Interviewer: The site's most distinctive residue is a phenylalanine, sitting beside an aspartate on one of the target's helices. The target is a winged helix-turn-helix protein from Halomonas, possibly a single domain of it, and the binder is a nanobody.

Target sequence: MKKRFVAPLTEPEQQTLTSAYHHGEKRALRRRAHAILLSDQGHTINQISEILQVRRDAVSRWFKQWEVSGFDGLIHSRPSVTKRTGDGNGHTSV

Starting binder: QVQLQESGGGLVQAGGSLRLSCAASGRTGDPILMAWFRQTPGKEREFVAAISMRSDFTLYADSVKGRLTISRGNAKNTVSLQMNVLKPDDTAVYYCAAIFSYNGKREVYWGQGTQVTVSS

Folding the sequences together gives this model.
Amino acid sequence: MKKRFVAPLTEPEQQTLTSAYHHGEKRALRRRAHAILLSDQGHTINQISEILQVRRDAVSRWFKQWEVSGFDGLIHSRPSVTKRTGDGNGHTSV
Amino acid sequence: QVQLQESGGGLVQAGGSLRLSCAASGRTGDPILMAWFRQTPGKEREFVAAISMRSDFTLYADSVKGRLTISRGNAKNTVSLQMNVLKPDDTAVYYCAAIFSYNGKREVYWGQGTQVTVSS
């Protein structure tokens, strides 16, 4: 299977995503922004899934929504499904 | 070619207010995101606020939250930054940026900046 990364980020995208990761009001936005930044830094979907403790299909969906809609794809994305085993949290988080 | 024009900068006393405006022109099509950044001499440009032009979702840096408000302007492809309770630390050149999505590619344009100076 081909390894998938986001397209290289422009400077304003990188800075805005960095701010969303550090300062976004909702945890979901912070996680999704972090995922995009990790991909730009060369991390695979599998690595991002492990780092963030989310399902690989959620990461893949975020990449697609980012590519299609930019920030709106991260703000209006469906809630992630947290991995049941190995993450230590097991419950609702947005 | 797309051009962004900022306006509304100036000198104001601490505690005062300013309203910055930015208009994008020069091409058909709408930006997907417009944002404000600021820069002081010798420092890197920092994010201030962004608004999605599709959904009006806003995002703010923690340092300006509750004091600065980004919103759509009255004209097409225009945004404003209402700046209240200004502090000397808000002194900077404020830049507008607009991001377009075109055939799956992101294109970014910057304004030339407008100076905001807050005196004590």

Numbering runs sequentially along each chain. How do the two meet?

Designer: The binder's CDR2 reaches that pair, Phe71 and Asp72, while its CDR3 and framework cover the target helix bearing Pro12 and Glu13. Every structure and outcome here is computed by prediction, and nothing is measured in a lab.

Interviewer: How would you characterise the impact of Leu33→Val, in the binder's CDR1?

Designer: The bound state is predicted to be destabilised. Valine touches the target's Phe71 just as leucine does, so its shorter side chain may simply fill the space less well.

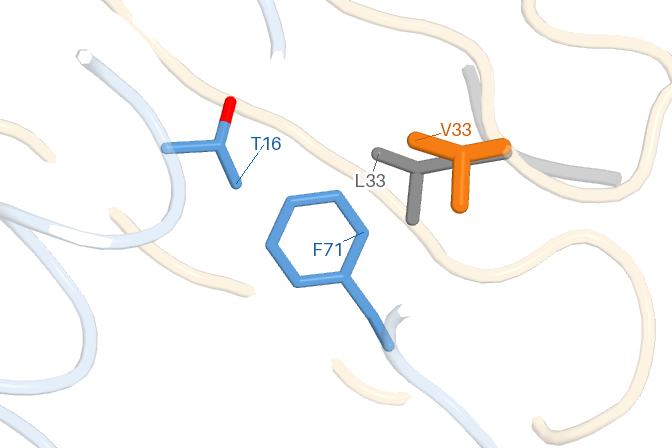
Leu33→Val near Thr16 and Phe71, with the old side chain gray, the new one orange and target residues blue. These views use one predicted model apiece and draw its polar contacts as dashes; only those that persist from model to model count as bonds in the text.

Interviewer: True or false: Leu33→Ile would boost affinity.

Designer: False; predicted affinity goes down. The contact with the target's Phe71 persists and the size is unchanged, which points to shape. Isoleucine, like valine, branches close to the backbone.

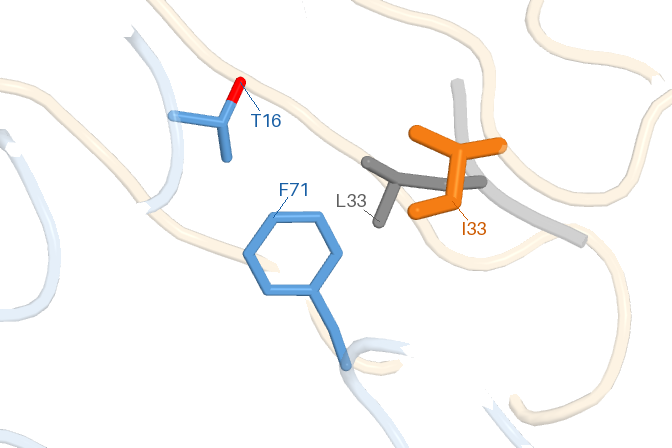
Leu33→Ile with the target's Thr16 and Phe71.

Interviewer: Does Met53→Trp, in CDR2, strengthen the binder's hold?

Designer: Yes, modelled binding strengthens greatly, and this becomes the running best. Methionine has no consistent target contact, and tryptophan only grazes Asp72. However, the binder's Arg54 now lies against Asp72 with a backbone hydrogen bond, and its Leu33 reaches the target's Thr16. The benefit may be indirect, through a better seated loop.

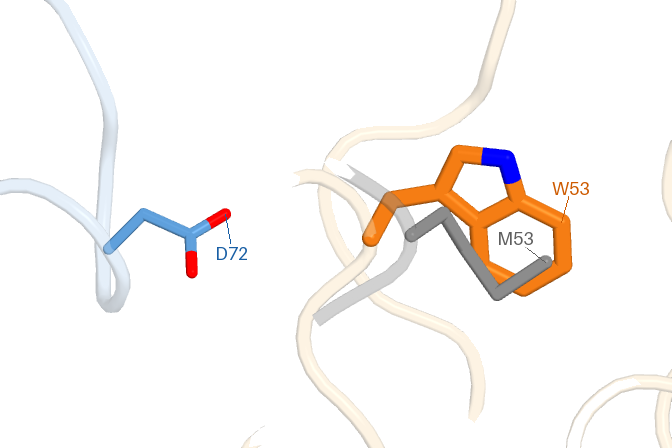
Met53→Trp with the target's Asp72.

Interviewer: Where does Leu33→Tyr stand relative to the running best?

Designer: Far behind, by prediction. Leucine rests on the target's Thr16, whereas tyrosine meets Phe71. Binder framework residues gain backbone hydrogen bonds to Gln15, but Arg54 stops packing against the target's Asp72 and Leu59 leaves its Phe71. The ring seems bulky enough to shift the interface.

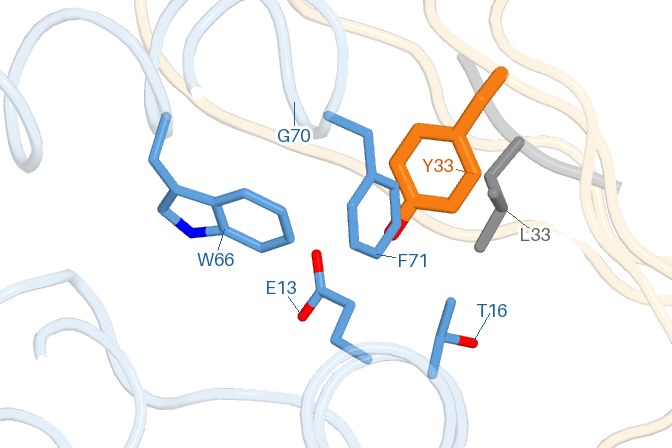
Leu33→Tyr with the target's Glu13, Thr16, Trp66 and Phe71.

Interviewer: What do Ser52→Trp and Arg54→Gln together do to the bound state?

Designer: They are predicted to destabilise it severely. In CDR2, tryptophan trades serine's hydrogen bond to the target's Asp72 for packing against Thr16, Phe71 and Asp72. Glutamine gives up arginine's hydrogen bonds to Ser69 and Asp72, only brushing the latter. Losing these polar links is a plausible cause, but the mutations' shares can't be separated.

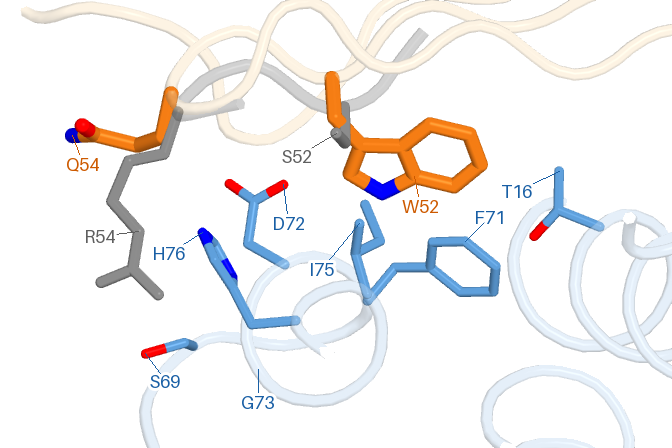
Ser52→Trp and Arg54→Gln with the target's Thr16, Ser69, Phe71 and Asp72.

Interviewer: True or false: Ser52→Met alone would raise affinity.

Designer: False; computed affinity falls sharply. Methionine lies against the target's Phe71 and Ile75, but has no hydroxyl to bond with Asp72. The binder's Leu33 and Leu59 also lose contacts. Greasy bulk appears a poor substitute for a small hydrogen bond donor here.

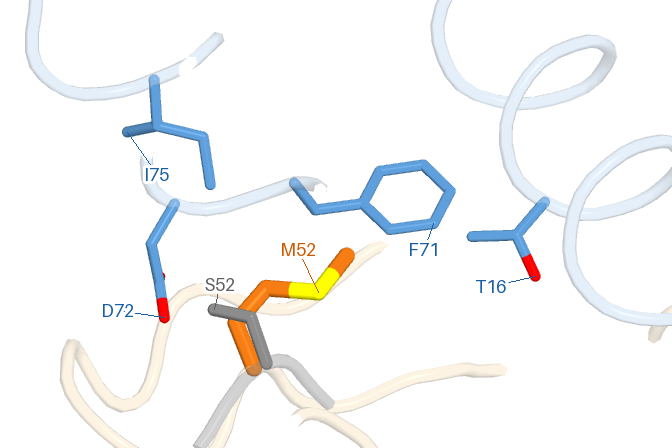
Ser52→Met with the target's Thr16, Phe71, Asp72 and Ile75.

Interviewer: Does Ile99→Val, in CDR3, tighten the hold?

Designer: Yes, it strengthens predicted binding and joins Trp53 in the running best. Valine keeps isoleucine's contacts with the target's Pro12 and Glu13. The binder's Leu33 now reaches both too, and its Ala97 touches Pro12. Trimming a methyl group may let the helix settle closer.

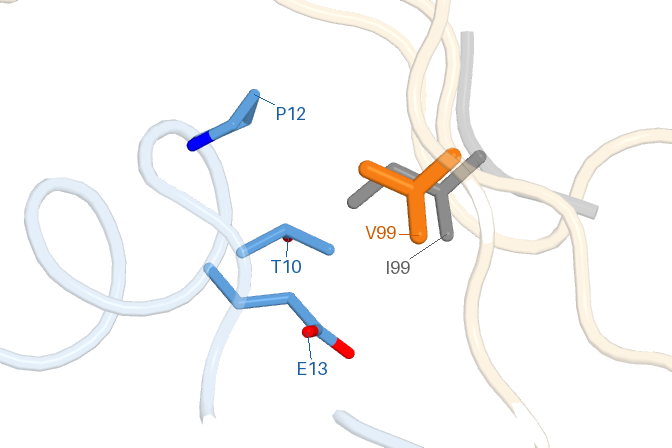
Ile99→Val with the target's Thr10, Pro12 and Glu13.

Interviewer: Where does the Arg106→Trp variant stand?

Designer: Far behind the running best in modelled binding. This CDR3 arginine forms a salt bridge with the target's Glu13 and hydrogen bonds to the backbone of Trp66 and Glu67. Tryptophan touches all of those, plus Gly70, but makes none of the bonds. The acidic patch seems to need a positive partner.

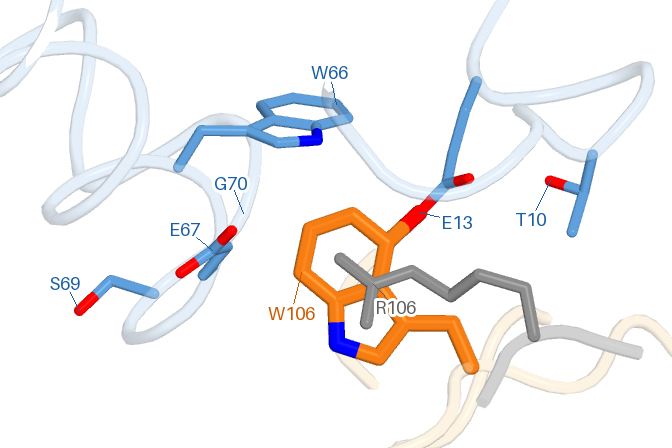
Arg106→Trp with the target's Glu13, Trp66, Glu67 and Gly70.

Interviewer: How would you describe the impact of Ser52→Arg?

Designer: The bound state is predicted to be strongly destabilised. Serine hydrogen-bonds to the target's Asp72, but with arginine the complex can't be placed reliably, so there are no new contacts to interpret. An opposite charge might seem to suit aspartate, yet the side chain is probably too large.

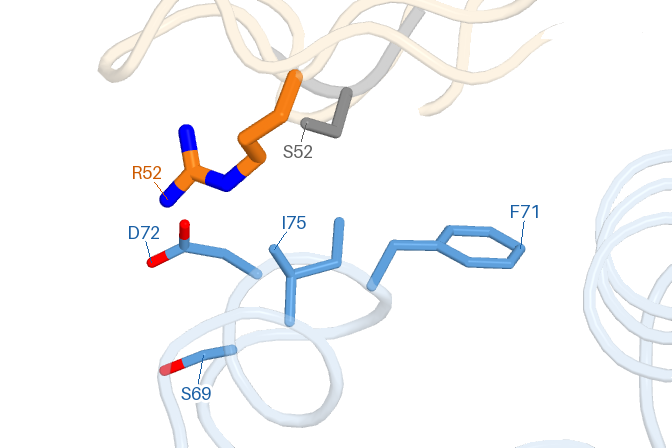
Ser52→Arg with the target's Ser69, Phe71, Asp72 and Ile75.

Interviewer: True or false: Leu33→Met would improve affinity.

Designer: False; predicted affinity stays about level, and leucine remains. Leucine now sits on the target's Pro12 and Glu13, while methionine spans Pro12, Thr16 and Phe71. Both are medium-sized, nonpolar and unbranched next to the backbone, which may be what this spot accepts.

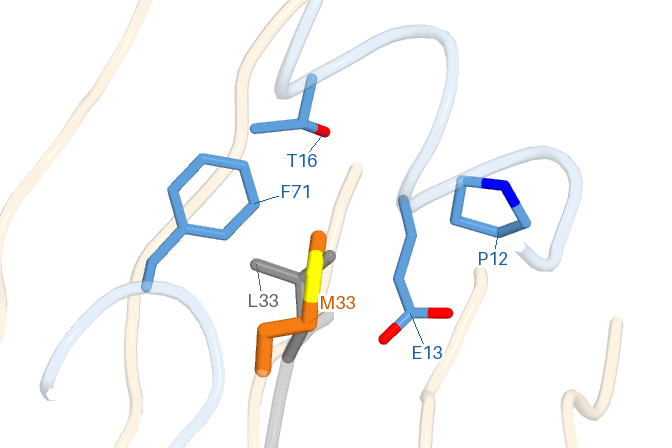
Leu33→Met with the target's Pro12, Glu13, Thr16 and Phe71.

Interviewer: With Val99 in place, does Leu33→Tyr strengthen the hold?

Designer: No, modelled binding again gets much weaker. Tyrosine swaps the target's Pro12 and Glu13 for Phe71. The binder's Arg106 gains a salt bridge to Glu67, but its Arg45 loses one to Glu11, and its Ala50 and Leu59 lose packing. The extra room from valine apparently doesn't accommodate the ring.

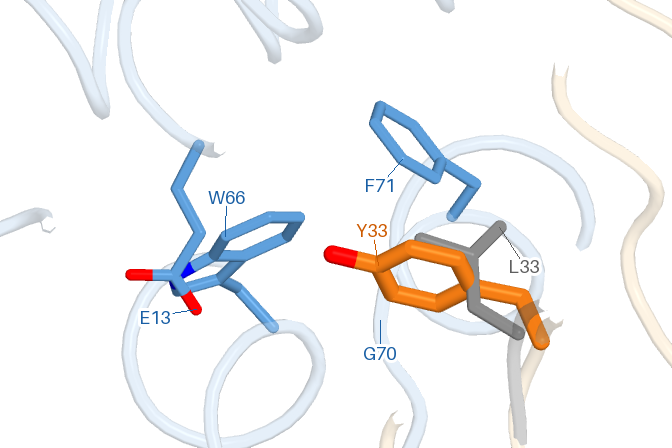
Leu33→Tyr with the target's Glu13, Trp66 and Phe71, the old binder laid onto the new pose.

Interviewer: Where does a variant with both Ser55→Leu and Phe57→Tyr stand?

Designer: Ahead in predicted binding, so both CDR2 mutations enter the running best. Leucine loses serine's side-chain hydrogen bond to the target's Asp72, keeps the backbone one, and nestles against Asp72 and Ile75. Tyrosine retains phenylalanine's contacts with Leu29 and Ile75 and adds Phe71. Fuller coverage of this nonpolar patch may explain the gain, though neither mutation can be credited alone.

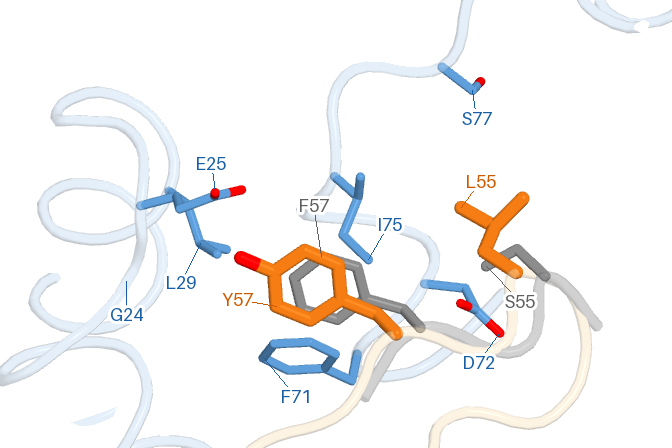
Ser55→Leu and Phe57→Tyr with the target's Leu29, Phe71, Asp72 and Ile75.

Interviewer: What is the impact of Leu55→Arg on the bound state?

Designer: It is essentially unaltered in the prediction, so leucine stays. Arginine preserves the backbone bond to the target's Asp72 and the packing on Asp72 and Ile75, perhaps through its long carbon stem. It also hydrogen-bonds to His76, with no evident benefit.

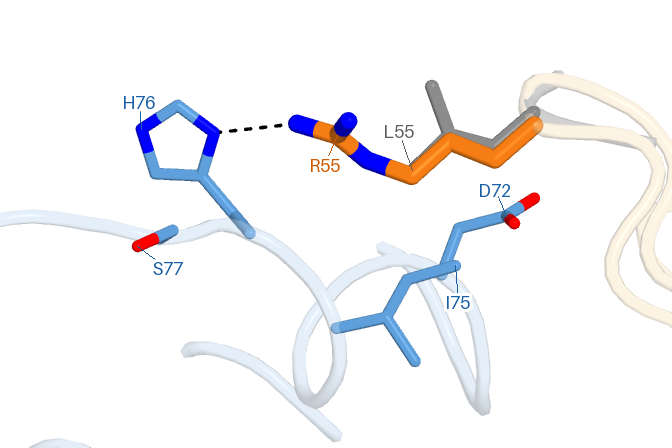
Leu55→Arg with the target's Asp72, Ile75 and His76.

Interviewer: True or false: Val99→Lys would increase affinity.

Designer: False; expected affinity drops steeply. Valine sits against the target's Pro12 and Glu13, whereas lysine yields no trustworthy bound arrangement. Despite the nearby glutamate, a long charged side chain probably fits badly where even isoleucine does less well than valine.

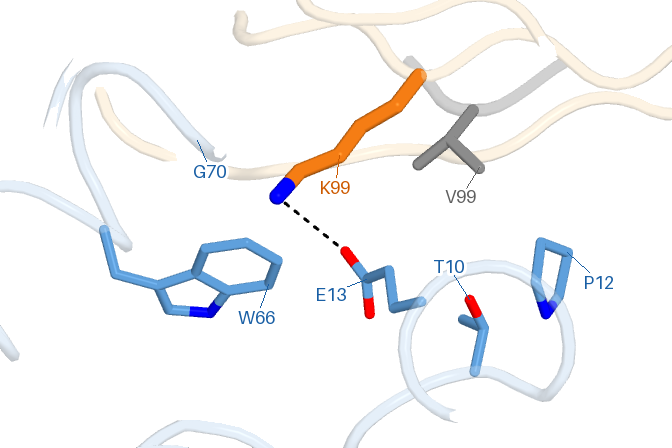
Val99→Lys with the target's Thr10, Pro12 and Glu13.

Interviewer: Does Leu59→Val, in CDR2, strengthen binding?

Designer: No, predicted binding stays roughly where it is, and leucine is kept. Valine holds the target's Thr16 and Ser19 but no longer reaches Ala20 or Phe71. The binder's Tyr60 also loses its backbone bond to Ser19. The contacts don't explain why this costs so little.

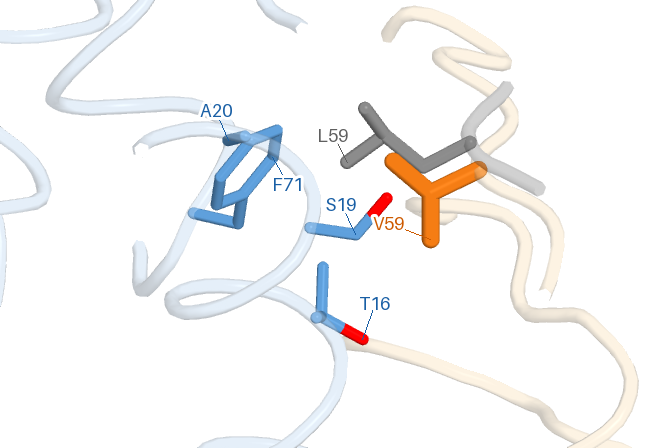
Leu59→Val with the target's Thr16, Ser19, Ala20 and Phe71.

Interviewer: Where does Ser52→Thr stand against the running best?

Designer: Level with it in computed binding, so serine stays. Threonine keeps the hydrogen bond to the target's Asp72 and adds packing against Phe71 and Asp72, while the binder's Leu33 and Ala50 lose contacts. This supports the idea that the position needs a small side chain with a hydroxyl.

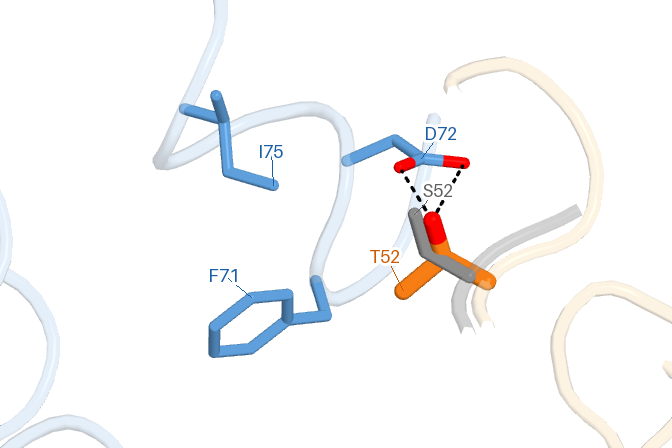
Ser52→Thr with the target's Phe71, Asp72 and Ile75.

Interviewer: Which design is best overall?

Designer: The one carrying Met53→Trp, Ser55→Leu, Phe57→Tyr and Ile99→Val. It is predicted to bind far better than the start, with a confidently modelled interface.

Its sequence: QVQLQESGGGLVQAGGSLRLSCAASGRTGDPILMAWFRQTPGKEREFVAAISWRLDYTLYADSVKGRLTISRGNAKNTVSLQMNVLKPDDTAVYYCAAVFSYNGKREVYWGQGTQVTVSS

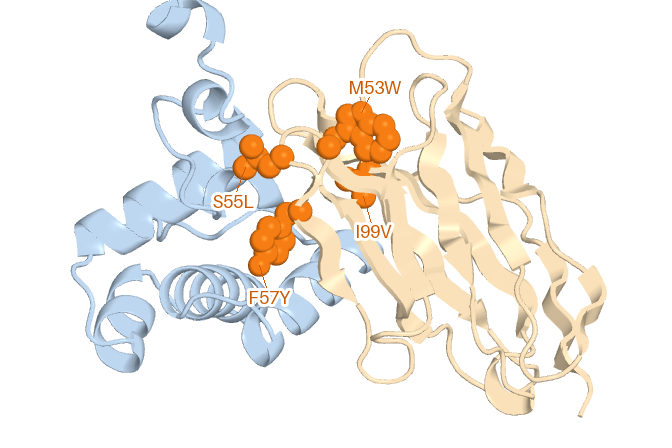
The whole final complex, with the target pale blue, the binder pale orange and side chains that differ from the start as orange spheres.

Interviewer: So what does this target want from a binder?

Designer: Around the target's Asp72, the predictions favor serine or threonine at binder position 52, with backbone hydrogen bonds from 54 and 55. Tryptophan at 53 helps, apparently indirectly. Leucine at 55 and tyrosine at 57 together suit the patch of Leu29, Phe71 and Ile75, though arginine serves equally at 55, and valine can replace leucine at 59.

Against the target's Pro12, Glu13 and Thr16, they favor a compact valine at 99, leucine or methionine at 33, and arginine at 106 to pair with Glu13. The binder's framework residues Phe37, Arg45 and Trp110 also meet that helix, but their importance is untested.

The predictions argue against large side chains at 52, tyrosine or early branching at 33, lysine at 99, and tryptophan in place of Arg106. Extra contacts seem to count for little when they cost a well-placed polar bond or crowd a close fit.